The target is the Era-type G domain of ERG, a GTP-binding protein from the snapdragon Antirrhinum majus. Its site spans several strands, a helix and nearby loops, and a 94-residue helical minibinder meets it chiefly through its second helix.

Target sequence: KSLSVGIIGAPNAGKSALTNYIVGTKVSAVSRKTNTTTHEVLGVLTKRDTQICFFDTPGLMLKKSGIPYNDIKVRNESGWSSITLYDVLIVIFDVHRHLTRPDSRVVRLIERVGSVSSTSQKRVLCMNKVDLVTKKNDLVKVAKEFKDLPGYERHFMVSGLKGYGLKDLAQYLTEQAVK

Starting binder: MSANERAVAYALEVLQGVDARTQLIALLVIVYNLGYLMQAAGQRDLLRRYRAVSREFNRLAREFRRTGRVDARAVRQLGRDARRLFERYLRYVN

This is the structural model for those sequences.
Amino acid sequence: KSLSVGIIGAPNAGKSALTNYIVGTKVSAVSRKTNTTTHEVLGVLTKRDTQICFFDTPGLMLKKSGIPYNDIKVRNESGWSSITLYDVLIVIFDVHRHLTRPDSRVVRLIERVGSVSSTSQKRVLCMNKVDLVTKKNDLVKVAKEFKDLPGYERHFMVSGLKGYGLKDLAQYLTEQAVK
Amino acid sequence: MSANERAVAYALEVLQGVDARTQLIALLVIVYNLGYLMQAAGQRDLLRRYRAVSREFNRLAREFRRTGRVDARAVRQLGRDARRLFERYLRYVN
């Protein structure tokens, strides 16, 4: 049995730290932060006969770079066509940065992923880096900002660095993998 | 090994331990990175073989999006084909 988990977020949103914490091993192969990101397996969590595989979902904002002879359906910069393949999508963003230097492109990404039609895919929103937010009321405000967005089954407030909230996220993923 | 080569190698390892649906997604990783590698190598035979691998991946992905199901035998065969192509590439560049 296995579960595929796609992780969507900006390069500095904390995807590797979150994955490393959940998997318990360090993932050292994270690409440099550019618009030309690689598709890669971020890590695999193994529990008995079950494998939870974490995939980076790059390219949602990248310009195309062609394969010679251009079978562009696989290489389409619209990583959008590939996001429906995963069993679970985690959309992660840096909540501290959202509060201090907001970027409307992040909000638009969250909204667009939530609007994609899928009958079987589960989607969750991860508000990462809560350890950097000094005013707890700010976290309440962010939670209210996103609470009514369609397309997300659960919201998690987490810290990939400190581990806050990650036990709950890992439990959720395990429940999705075990029938 | 380059980042693209490492991504292919790790995803090929993952293929062995996961079900057919997850194998299809690991193959997405493999095909994406092989495309980059084959373009960089610029060798005609590698590109021809890559196009065959890519066509089959696209067929399987289309079928999965349409039906929600994966032909496990075809996915396993594609995994073997992708591995052979990667090994051929490695012999070429080394």

All structures and outcomes here are computed predictions, with no binding measurements behind them.

## Variant 1

What happens on changing binder Asp19 to Asn and Leu28 to Asn?

Result: The pair is predicted to boost binding and becomes the running best. In the binder's loop, Asn19 trades some hydrogen bonding with target Ser2 for bonds to the backbone of target Val178 and Lys179. On helix 2, Asn28 hydrogen-bonds to target His39, where leucine only packed. Either polar gain could be responsible.

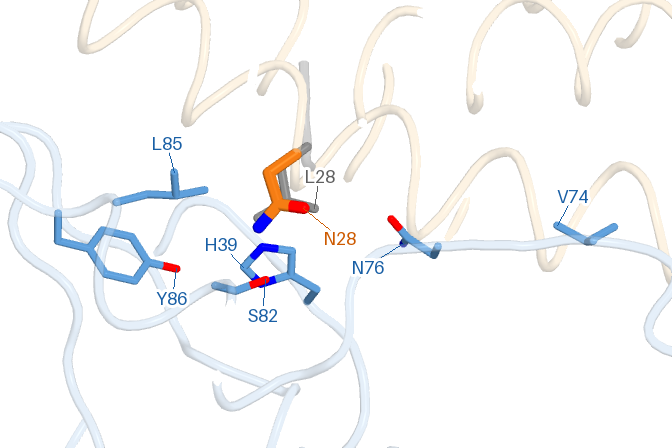
Leu28 to Asn near target His39 and Leu85, with the old side chain gray, the new one orange and target residues blue. Here and below, any dashes link polar atoms that lie close in one sampled model; the text counts only contacts that most of the models share.

## Variant 2

What about binder Ser54 to His and Arg62 to Tyr, both on helix 3?

Result: Predicted binding stays about level, and the running best stands. Ser54 only grazes target Arg75 and Asn76, while His54, Arg62 and Tyr62 lack steady partners, so little seems at stake.

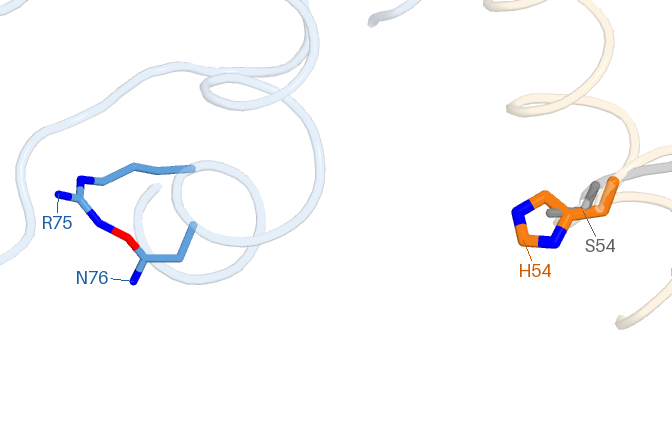
Ser54 to His near target Arg75 and Asn76.

## Variant 3

How does the binder fare with Arg21 to Asp and Arg65 to Tyr?

Result: This is predicted to diminish binding greatly and is dropped. Arg21 on helix 2 and Arg65 on helix 3 form salt bridges with target Asp87 and Glu77, respectively. Both vanish and the pose shifts. Tyr65 hydrogen-bonds to the target backbone, apparently a poor substitute for charge pairing.

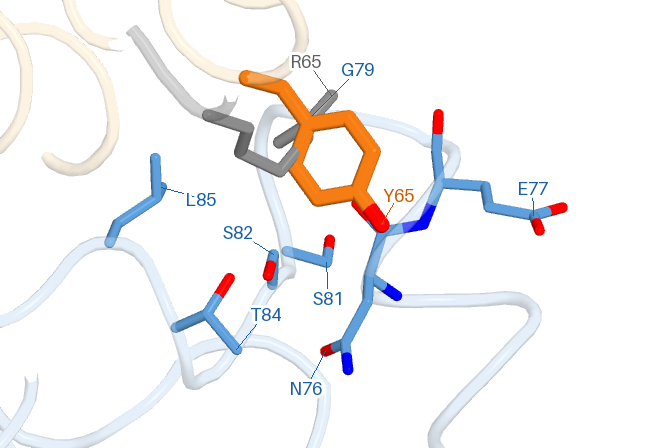
Arg65 to Tyr near target Asn76, Glu77 and Ser81.

## Variant 4

What follows from Leu27 to Ala and Gly35 to Arg on binder helix 2?

Result: Binding is predicted to diminish, so neither stays. Position 27 has no steady target contact either way. Arg35 reaches target Ser78, but the binder moves and its Asn19 loses the bonds to target Val178 and Lys179. Added bulk or lost internal packing may explain the movement.

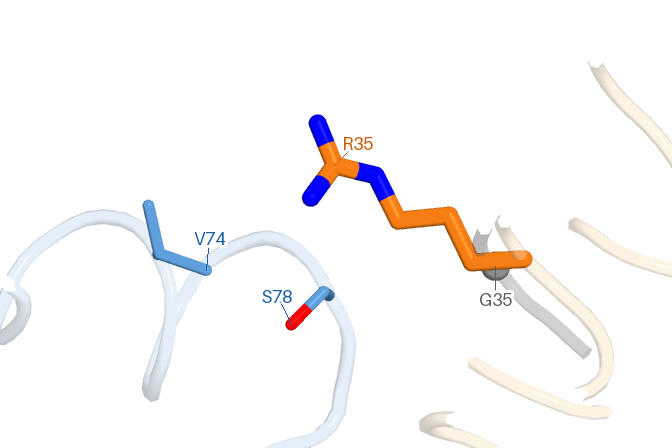
Gly35 to Arg near target Val74 and Ser78.

## Variant 5

What do binder Gln39 to Asn and Ser54 to Ala do?

Result: They are predicted to boost binding slightly, giving a new running best. Both positions, on helices 2 and 3, merely brush the target loop around Val74 before and after. The effect may be indirect: binder Asn28, for instance, now rests against target Leu85.

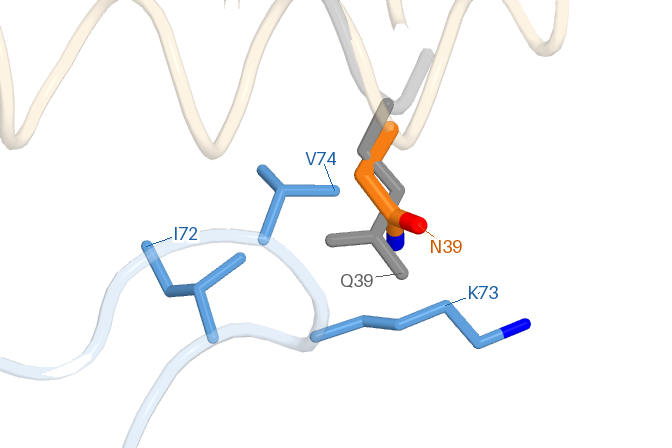
Gln39 to Asn near target Ile72, Lys73 and Val74.

## Variant 6

What if the binder takes Ala3 to His, Val14 to Ile and Arg65 to Lys?

Result: The trio is predicted to diminish binding and is set aside. On helix 1, His3 gains hydrogen bonds to target Lys33 and Glu40, and Ile14 packs more widely. However, the pose shifts, and Lys65 bonds only to target Ser81, losing arginine's bridge to Glu77. Positive charge alone may not suffice there.

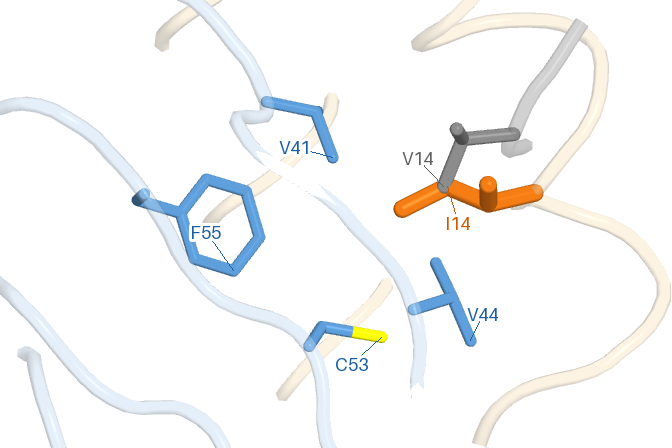
Val14 to Ile near target Val41, Val44 and Cys53.

## Variant 7

What comes of binder Leu15 to Phe, Val31 to Ser and Tyr36 to Arg?

Result: Predicted binding hardly moves, and none is adopted. On helix 2, Arg36 forms a salt bridge with target Asp71, where tyrosine only skimmed Ile72. Positions 15 and 31 make little or no target contact. Losses elsewhere, including binder Asn28 against target Leu85, may offset the bridge.

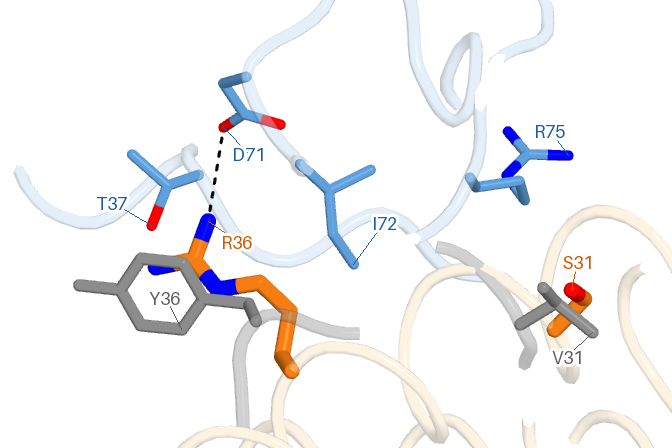
Tyr36 to Arg and Val31 to Ser near target Asp71, Ile72 and Arg75.

## Variant 8

How do binder Asn39 to Glu and Arg51 to Phe compare with the running best?

Result: They are predicted to diminish binding and are discarded. Both new residues lie against target Tyr69. On helix 3, Phe51 also exchanges arginine's contact with target Val74 for Asp71, an acid that may be ill suited to a nonpolar ring.

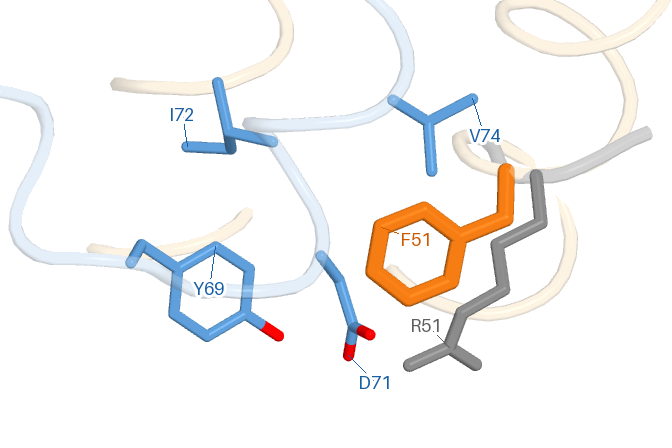
Arg51 to Phe near target Tyr69, Asp71 and Val74.

## Variant 9

What is the effect of binder Tyr32 to Ile and Tyr50 to Val?

Result: Predicted binding diminishes, so both tyrosines stay. On helix 2, Ile32 loses tyrosine's hydrogen bond to the target Thr37 backbone and its packing against Thr38 and Arg75. On helix 3, Val50 scarcely reaches target Val74, which tyrosine packs against. The replacements seem too short.

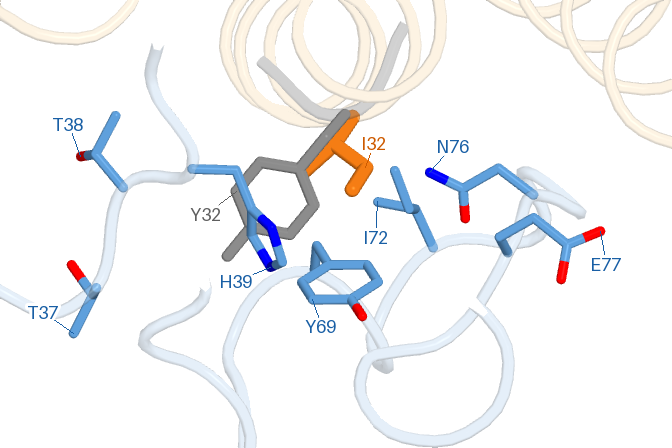
Tyr32 to Ile near target Thr37, Thr38, His39 and Tyr69.

## Variant 10

What happens with binder Ala26 to Tyr and Arg65 to Met?

Result: Binding is predicted to diminish sharply, and the variant is rejected. No reliable pose emerges, leaving the new contacts unknown. Tyrosine may not fit where Ala26 meets target Phe55, and methionine cannot form Arg65's salt bridge with target Glu77.

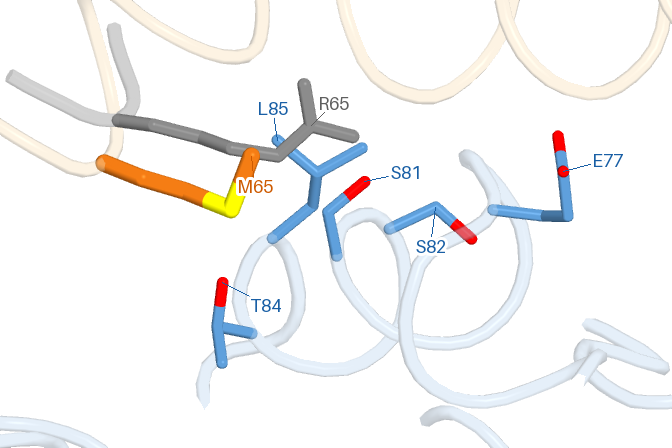
Arg65 to Met, shown with target Glu77, Ser81, Thr84 and Leu85.

## Variant 11

Where do binder Gly17 to His and Leu47 to Met lead?

Result: The pair is predicted to diminish binding and is not kept. Gly17, ending helix 1, hydrogen-bonds through its backbone to target Gln51, and His17 loses that bond. Met47 gains contact with target Ile72, apparently without compensating.

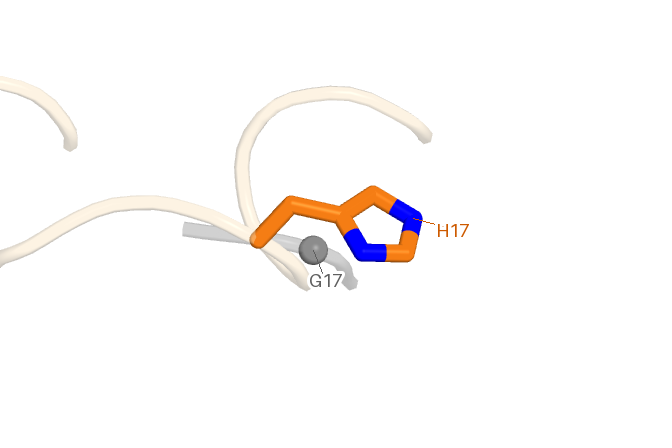
Gly17 to His, with no target residue near enough to draw.

## Variant 12

And binder Gly17 to Gln with Ala54 to Tyr?

Result: Predicted binding diminishes, leaving the running best in place. Gln17 also loses the bond to target Gln51, while Tyr54, like alanine, only grazes target Val74. The pose shifts and binder Arg65 loses its bridge to target Glu77, a plausible cost.

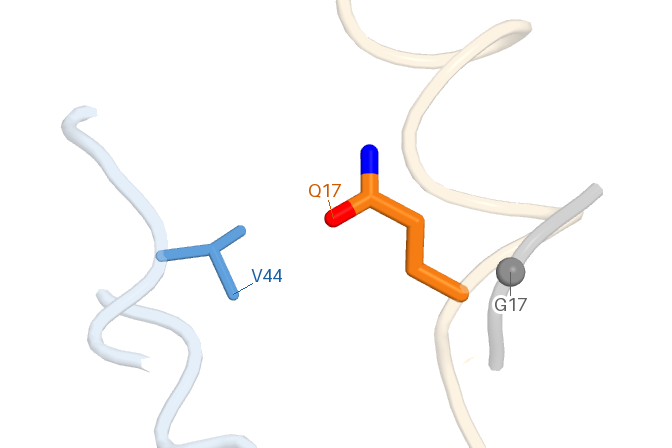
Gly17 to Gln near target Val44.

## Variant 13

What do Ile25 to Ala, Val31 to Ser and Tyr36 to Arg do on binder helix 2?

Result: Together they are predicted to boost binding and become the running best. Ala25 keeps isoleucine's contacts with target Phe55 and Tyr86 but gives up Leu85. Arg36 again pairs with target Asp71, and Ser31 stays peripheral. Those two changes also appear in the neutral variant 7, pointing to Ala25, although that variant also carries Phe15. A smaller side chain may let the helix settle better.

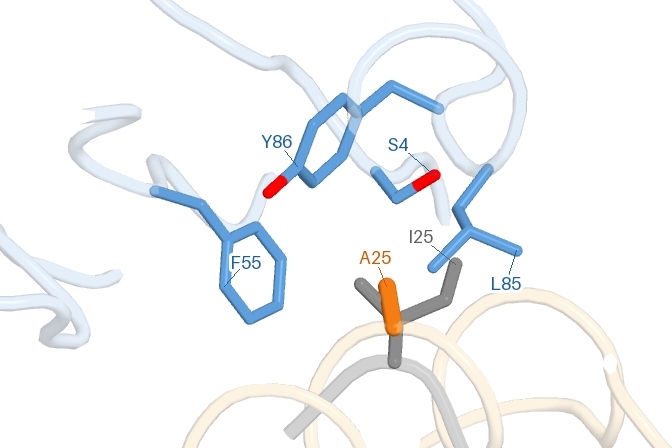
Ile25 to Ala near target Phe55, Leu85 and Tyr86.

## Variant 14

How does the binder respond to Asn33 to Leu and Asn39 to Val on helix 2?

Result: These changes are predicted to diminish binding and are left out. Leu33 touches target Glu40 but cannot supply asparagine's hydrogen bond to the His39 backbone. Val39 gains contact with target Val74, while binder Arg36 loses its salt bridge. The new packing seems worth less than the polar links.

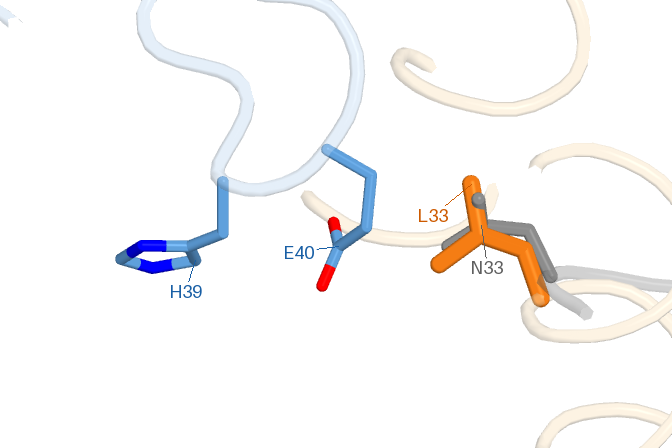
Asn33 to Leu near target His39 and Glu40.

## Variant 15

What about binder Gly17 to Gln with Val29 to Leu?

Result: Predicted binding is essentially unchanged, so the running best holds. On helix 2, Leu29 keeps valine's contacts and adds target Val41. Gly17 already lacks its bond to target Gln51 in this background, perhaps leaving less to lose.

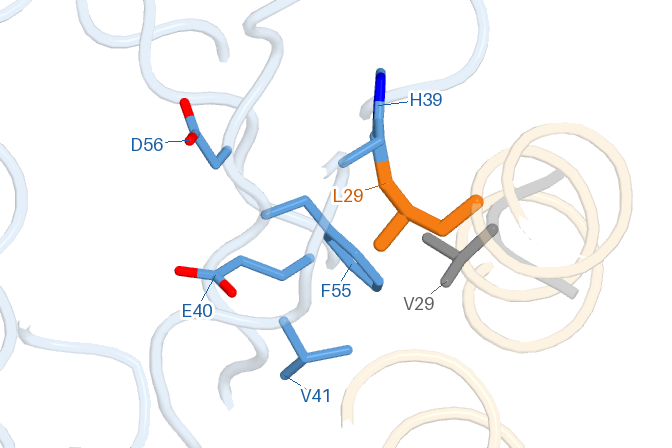
Val29 to Leu near target His39, Glu40, Val41 and Phe55.

## What does this target want?

The overall best is variant 13, predicted to bind far better than the start. It carries Asp19 to Asn, Ile25 to Ala, Leu28 to Asn, Val31 to Ser, Tyr36 to Arg, Gln39 to Asn and Ser54 to Ala.

Final binder: MSANERAVAYALEVLQGVNARTQLAALNVISYNLGRLMNAAGQRDLLRRYRAVAREFNRLAREFRRTGRVDARAVRQLGRDARRLFERYLRYVN

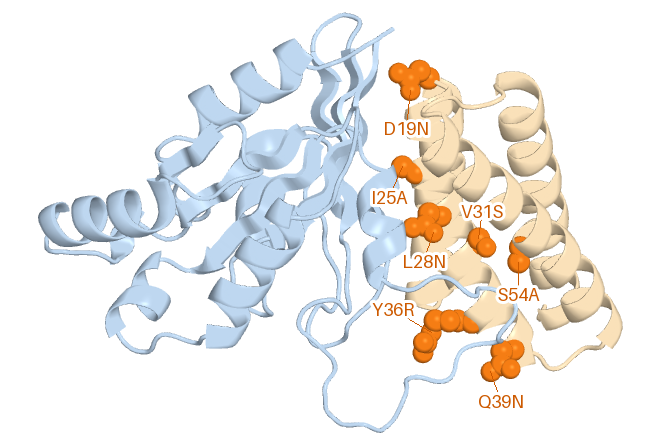
The whole final complex, with the target pale blue, the binder pale orange and side chains that differ from the start as orange spheres.

The predictions favor a compact nonpolar center on binder helix 2: alanines at 25 and 26 and valine or leucine at 29, all against target Phe55. Beside it, binder Asn28 and Asn33 supply hydrogen bonds to target His39, and binder Asn19 ties the loop to target Ser2 and Val178. Aromatic binder Tyr32 and Tyr50 cover target His39 and Val74, while binder arginines 21, 36 and 65 pair with target Asp87, Asp71 and Glu77, respectively.

Because the changes come in groups, individual credit remains an inference. The predictions argue against replacing binder Arg65, even with lysine, reversing the charge at 21, adding bulk at 26 or 35, shrinking Tyr32 and Tyr50, or making position 33 nonpolar.